A binder for this site on a (2Fe-2S) ferredoxin domain-containing protein from Bradymonadales faced a mixed surface. Aromatic and aliphatic side chains lay among charged groups and backbone amides, so covering the greasy parts risked stripping water from their polar neighbours.

The target sequence was: MKPVDTSFCLAHLLVCVNERHGSSLPSCANKDAEAIYQRLRDWIEAHGMLSRIWLTRTGCLGWCHVQGTTVAIYPQNIWYRALTLEDCDRLIAEHLEPLLR

The starting binder, a 76-residue helical miniprotein, was: GSLSEEEKKKQIIKALEEIAEKNPKSKELIEALIEALKKGKFFDENIKKLAEKLAKKGDDEDVADQIMMIVHQFKQ

Computed backbone of the complex, before any changes:
């Protein structure tokens, strides 16, 4: 088991894109989950921050909700469930824009 | 992502310059990678060559791994 040096990373966004078919249980995977991922990626790219703000698609993170997806931010340990496409601007303003300084 | 390959290369080079300044033992090898990328060589082959050279020196495997993770962010 070997540790990794993540000190170059200011924030790592984990975006649930998990799909479920024919289930009554909530699922993070839908067309909006991928659009949410891409909106966050587009912002990071536009600000030249892909080396410092990392973004990963995940399976289920355990907080699935019918109204939106799950996003976690590390090392800050900030978690959102039911995150919608409209919520991305607020997440960006609150957690990502401060990293540009 | 909407970044062109040239814009991705510019951002990767900027990150490599910062890593080189923080890692004096690896600086020469990282600067050689930067020069190879400026000449339009393929990223994957140039990155693999850097990782092999750092592994042979035995003290900068973590730097090579960090560079590979950063490059991965631009490829997805």
């Amino acid at each position: 088991m070997k540790p990794v040096d993540t000190s170059f990373c200011l924030a790592h966004l984990l975006v649930c894109v998990n799909e479920r078919h024919g289930s009554s249980l909530p699922s993070c995977a839908n067309k909006d989950a991928e659009a949410i991922y891409q909106r966050l990626r587009d912002w990071i790219e536009a600000h030249g921050m892909l080396s410092r703000i990392w973004l990963t698609r995940t399976g289920c993170l355990g907080w699935c909700h019918v109204q939106g997806t799950t996003v976690a931010i590390y090392p800050q340990n900030i978690w959102y469930r039911a995150l919608t496409l409209e919520d991305c601007d607020r997440l960006i303003a609150e957690h990502l824009e401060p990293l540009l300084r | 992502g909407s970044l062109s390959e040239e814009e991705k290369k510019k951002q990767i080079i900027k990150a490599l310059e910062e890593i080189a300044e923080k890692n004096p033992k690896s600086k020469e090898l990282i600067e050689a990678l930067i020069e190879a990328l400026k000449k339009g060589k393929f990223f994957d082959e140039n990155i693999k060559k850097l990782a092999e050279k750092l592994a042979k020196k035995g003290d900068d495997e973590d730097v090579a791994d960090q560079i590979m993770m950063i490059v991965h962010q631009f490829k997805q």

All structures and binding outcomes here were computed, not measured. Each step was compared with the parent, the best design up to that point.

The first step was A15->Q, at a helix 1 alanine that rested against target F8. Predicted binding was weaker, and no reliable complex emerged. Glutamine may have been too large for the space beside the ring.

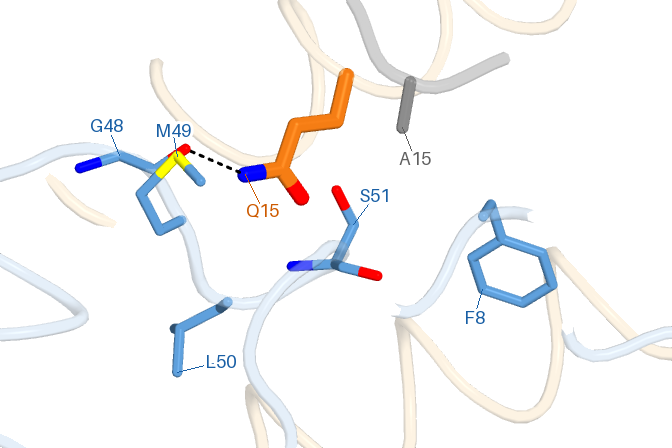
A15->Q near target F8 and S51, with the old side chain gray, the new one orange and the target's residues blue. Each close-up shows one of several predicted models, with close polar atoms joined by dashes; the text follows the consensus of the predictions, so the two can differ.

Next came E61->D, Q66->R, M69->L and F74->Y in helix 4. In that order, the old residues had paired with target K2 and touched F8, W54, and L50 with S51. The variant's predicted binding was weaker. Its placement was uncertain, and no single substitution could be blamed.

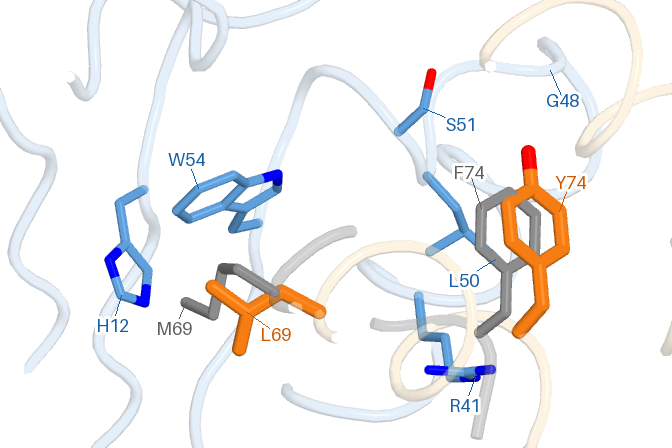
F74->Y and M69->L near target L50, S51 and W54.

Q11->M, A15->S, I19->F and M69->L replaced residues lying against target G48 (Q11), F8 (A15 and I19) and W54 (M69). Predicted binding weakened, with no dependable docking. Reshaping two neighbours of F8 at once may have spoiled the fit.

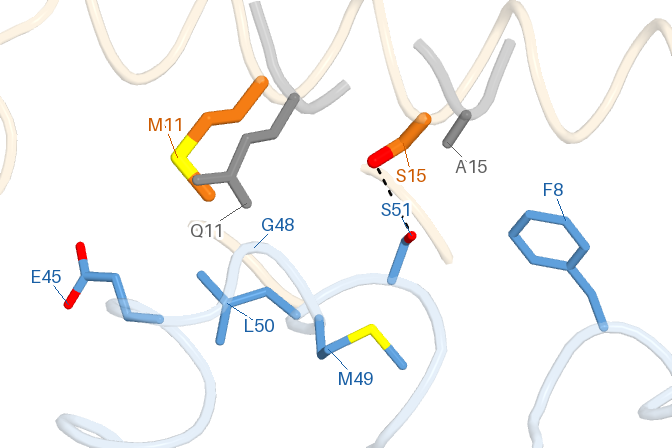
Q11->M and A15->S near target F8 and G48.

Q73->F replaced a glutamine that leaned on target W54 and hydrogen-bonded to the backbone of L55, while its own backbone bonded to target R41. The result was weaker predicted binding and an unresolved complex. A phenyl ring cannot reproduce an amide's hydrogen bond, a likely cost here.

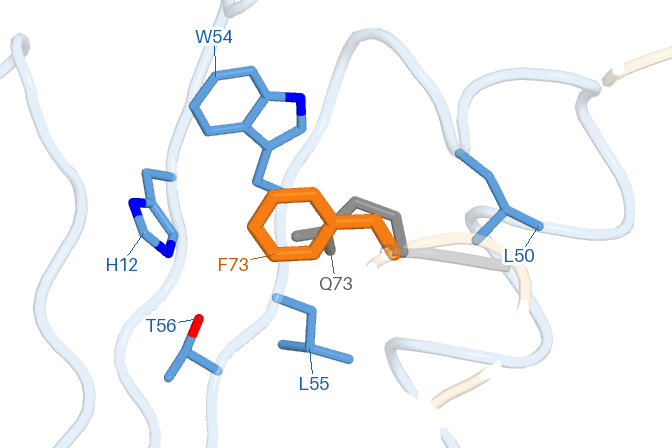
Q73->F near target W54 and L55.

G1->A, L3->I, Q11->N and Q76->W followed. L3 had touched target E45 and Q11 target G48, while the two terminal residues only grazed the target helix around R41. Predicted binding was much weaker. Without a trustworthy structure, the cause remained open.

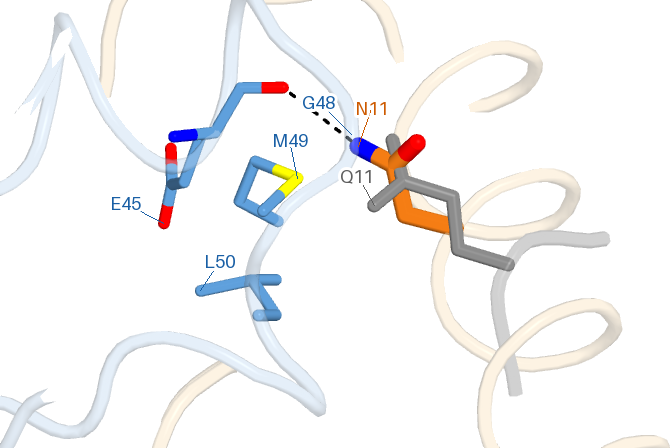
Q11->N near target E45, G48 and L50.

The next step combined G1->S, E61->P, Q66->K and F74->Y, altering the loosely engaged N-terminus and the contacts with target K2, F8, L50 and S51. Predicted binding was essentially unchanged, so the parent stayed. S1 hydrogen-bonded to target E45, K66 formed a salt bridge with target D5, and Y74 still touched L50. These gains may have offset losing the K2 salt bridge and position 66's contact with F8.

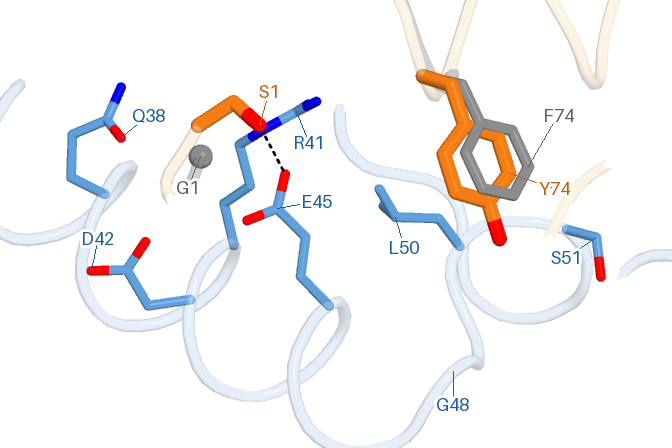
F74->Y and G1->S near target R41, E45 and L50.

D62->Q changed a helix 4 aspartate that only brushed target P3. Predicted binding became much stronger, and this variant became the parent. Q62 hydrogen-bonded to the backbone of target P3 and lay against D5, while binder Q66 gained contact with D5 and bonds to the backbone of target S7 and F8. Glutamine is longer than aspartate and can donate a hydrogen bond, and it probably also removed an unwelcome negative charge near D5.

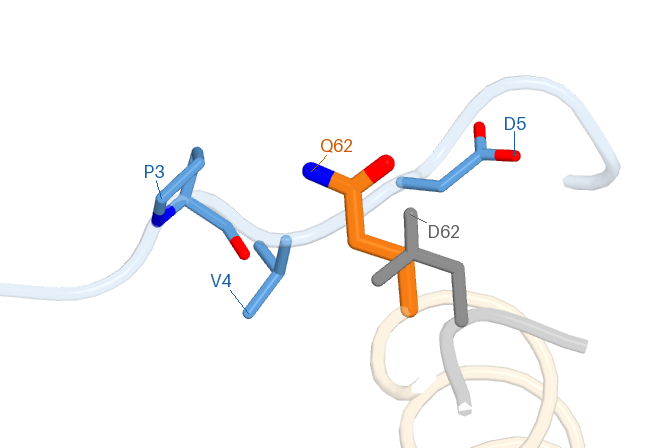
D62->Q near target P3, V4 and D5.

L3->Y, E61->D, Q66->N and I70->L were then tried together. L3 had touched target E45, E61 had paired with K2, Q66 had engaged the D5 to F8 loop and W54, and I70 had met F8, S51 and W54. Much weaker predicted binding followed, with no credible arrangement of the chains. The shorter side chains at 61 and 66 may have fallen short of their partners.

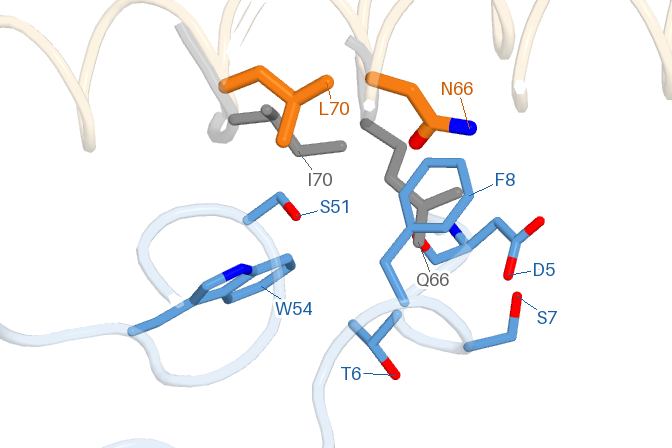
Q66->N and I70->L near target D5, F8 and W54.

Q73->N shortened the glutamine that reached the backbone of target L55 by one methylene. Predicted binding was far weaker. N73 still touched target W54 but bonded to the backbone of L50 and I53 instead, and binder Q62 and Q66 lost their bonds to target P3 and S7. The shorter amide probably shifted helix 4. Together with Q73->F, this suggested that both length and polarity mattered.

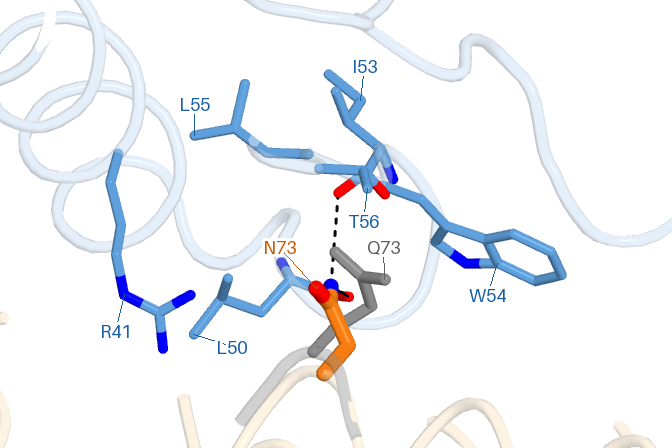
Q73->N near target L50, I53 and L55.

L54->I and F74->I changed a helix 3 residue with no lasting target contact and the ring beside target L50 and S51. Predicted binding came out weaker. I74 kept L50 and the backbone bond to R41 but lost S51. Farther away, binder A15 left target F8, Q62 lost P3 and Q66 lost D5, hinting at a small shift of the whole binder.

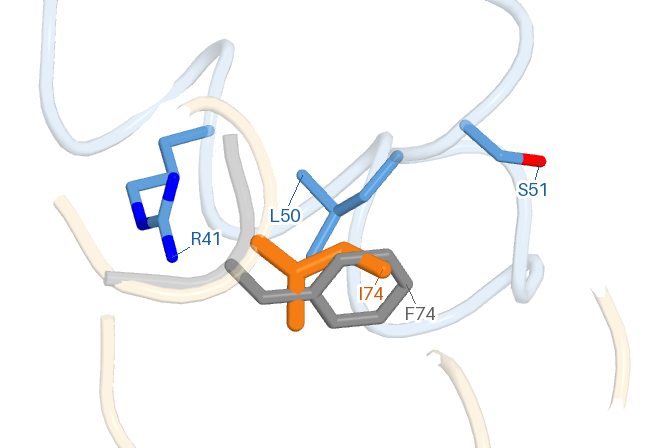
F74->I near target R41, L50 and S51.

S2->D, Q66->V, I70->R and F74->L altered a residue whose backbone bonded to target E45, along with three covering target F8, W54, L50 and S51. Predicted binding was greatly weakened, and the complex could not be placed reliably. An arginine in this largely nonpolar patch was a plausible, unproven cause.

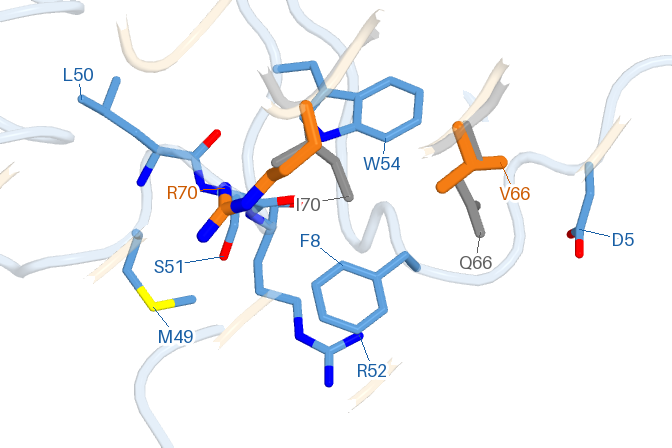
Q66->V and I70->R, laid onto the parent's pose, near target F8, S51 and W54.

I12->L, G58->A, Q66->L and F74->I came next. The first two positions had no persistent target contact, Q66 had touched target D5, F8 and W54 and bonded to the loop backbone, and F74 had met L50 and S51. Predicted binding was stronger, and all four were carried forward. L66 gave up the hydrogen bonds but stayed against F8 and W54, and I74 retained L50. Binder Q11 gained contact with target L50 and bonds to the backbone of E45 and L50. Leucine plausibly suited the two aromatic rings, though none of the four was tested alone. Since I74 had also appeared in a losing variant, its value remained unclear.

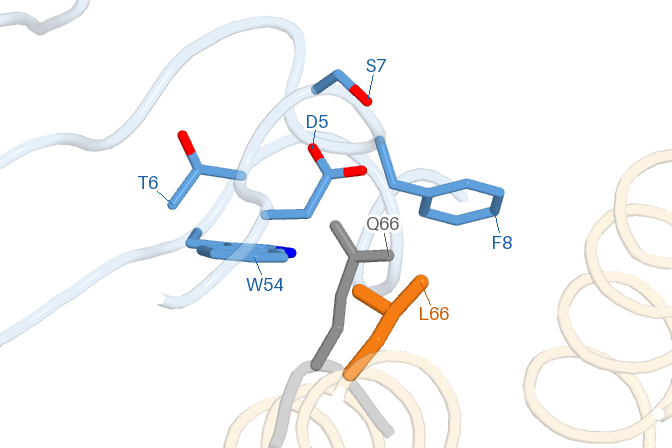
Q66->L near target D5, F8 and W54.

E18->R, E61->H, I74->L and Q76->L replaced the salt-bridge partners of target R52 and K2, a contact with L50, and a glutamine bonded to target Y37 and the L55 backbone. Predicted binding was much weaker, and no convincing complex formed. Repulsion between binder R18 and target R52 may have contributed.

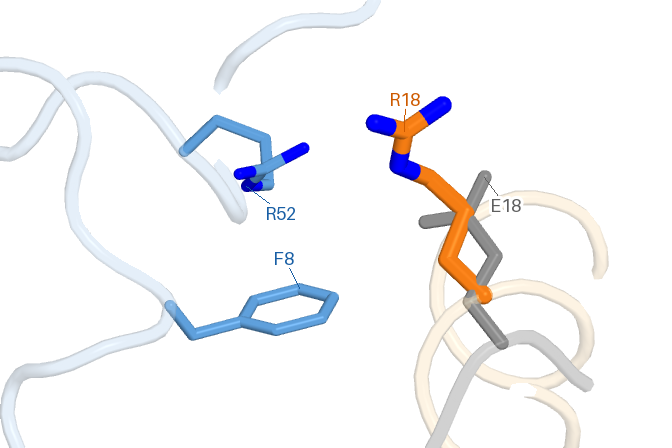
E18->R near target F8 and R52.

E52->D shortened a helix 3 glutamate that had no regular contact with the target. Predicted binding stayed about level, and the parent was kept. The aspartate kept the charge and likewise stayed off the interface.

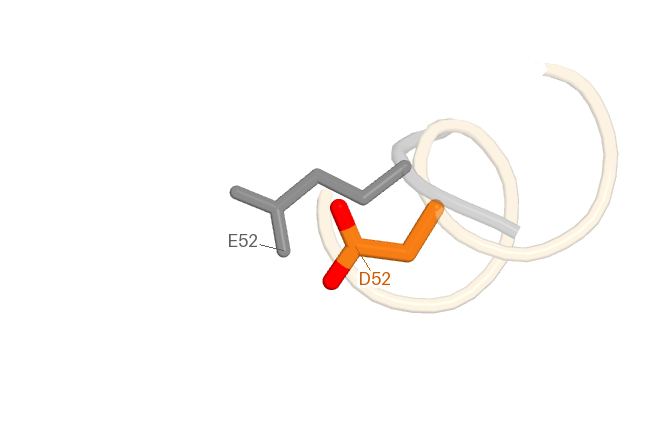
E52->D, with no target residue close enough to be drawn.

E18->M and L54->I changed the glutamate that touched target F8 and paired with R52, plus the helix 3 leucine outside the interface. The pair gave stronger predicted binding and joined the parent. M18 kept the F8 contact without the salt bridge, and binder K22 no longer sat near the like charge of target R52. Better nonpolar cover for F8 and less repulsion were likely reasons, although a contribution from I54 could not be excluded.

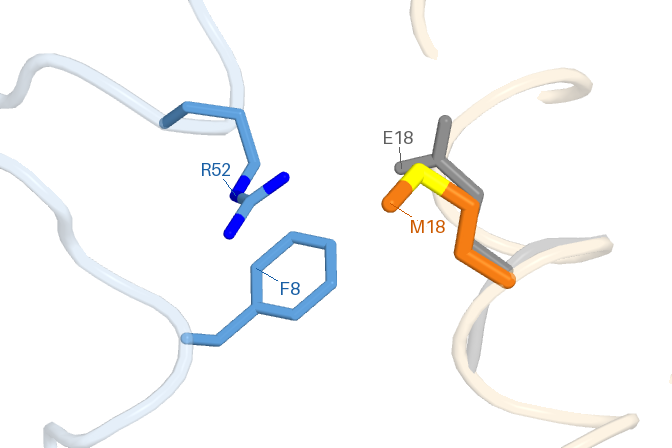
E18->M near target F8 and R52.

A15->R, D65->L, L66->V and K75->M altered two residues against target F8, with L66 also touching W54, and two that skimmed target V4 and R41. Predicted binding proved far weaker, leaving the docking in doubt. Arginine may have crowded F8, as suspected for glutamine at this position.

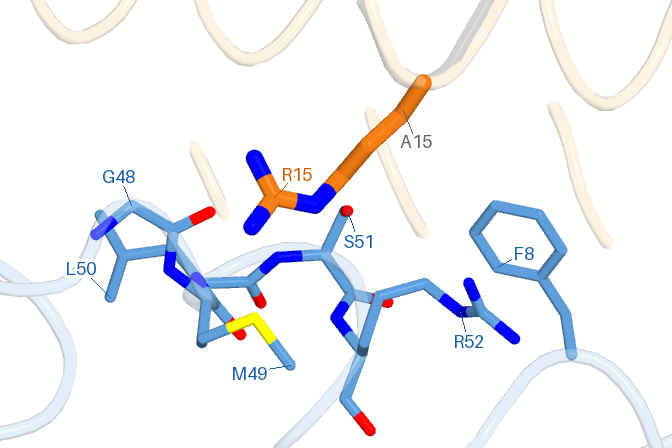
A15->R, laid onto the parent's pose, near target F8, S51 and R52.

A15->V added two methyl groups to the alanine against target F8. Predicted binding was again much weaker. V15 touched target S51 instead, binder I70 lost F8, and Q11 lost its packing against L50. Binder K22 reached F8, while binder K8 came near the like-charged target R41. Even this modest bulk apparently forced the surfaces to rearrange.

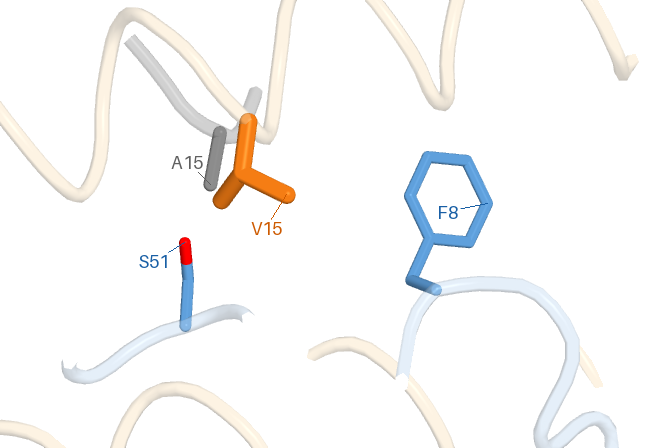
A15->V near target F8 and S51.

The best design overall carried I12->L, E18->M, L54->I, G58->A, D62->Q, Q66->L and F74->I. Its modelled interface was confident, and its predicted binding was much stronger than that of the starting binder.

Its sequence was: GSLSEEEKKKQLIKALEMIAEKNPKSKELIEALIEALKKGKFFDENIKKLAEKIAKKADDEQVADLIMMIVHQIKQ

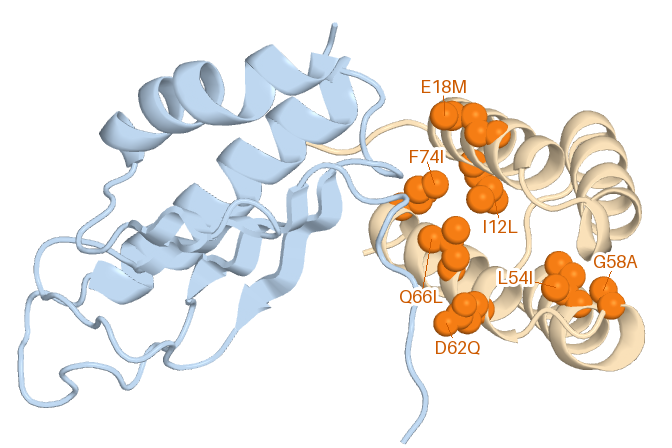
The final complex, with the target pale blue, the binder pale orange and side chains that differ from the start as orange spheres.

The predictions favored a close nonpolar fit around target F8 and W54, held by hydrogen bonds to the target's backbone. On the binder, that meant a small alanine at 15, with M18, I19, L66 and I70 around F8, L66 and M69 against W54, and a hydrophobic residue at 74 against L50. Glutamine suited position 62, reaching target P3, and position 73, reaching L55, and these choices had the support of single substitutions. Binder Q11 added bonds to the backbone of target E45 and L50, while the binder's C-terminal backbone held R41. Salt bridges seemed more negotiable: E61 kept its link to target K2, but the one to R52 could be spared. The predictions disfavored extra bulk at 15, a shorter or aromatic side chain at 73, and aspartate at 62. Less certainly, they argued against arginine at 18 or 70.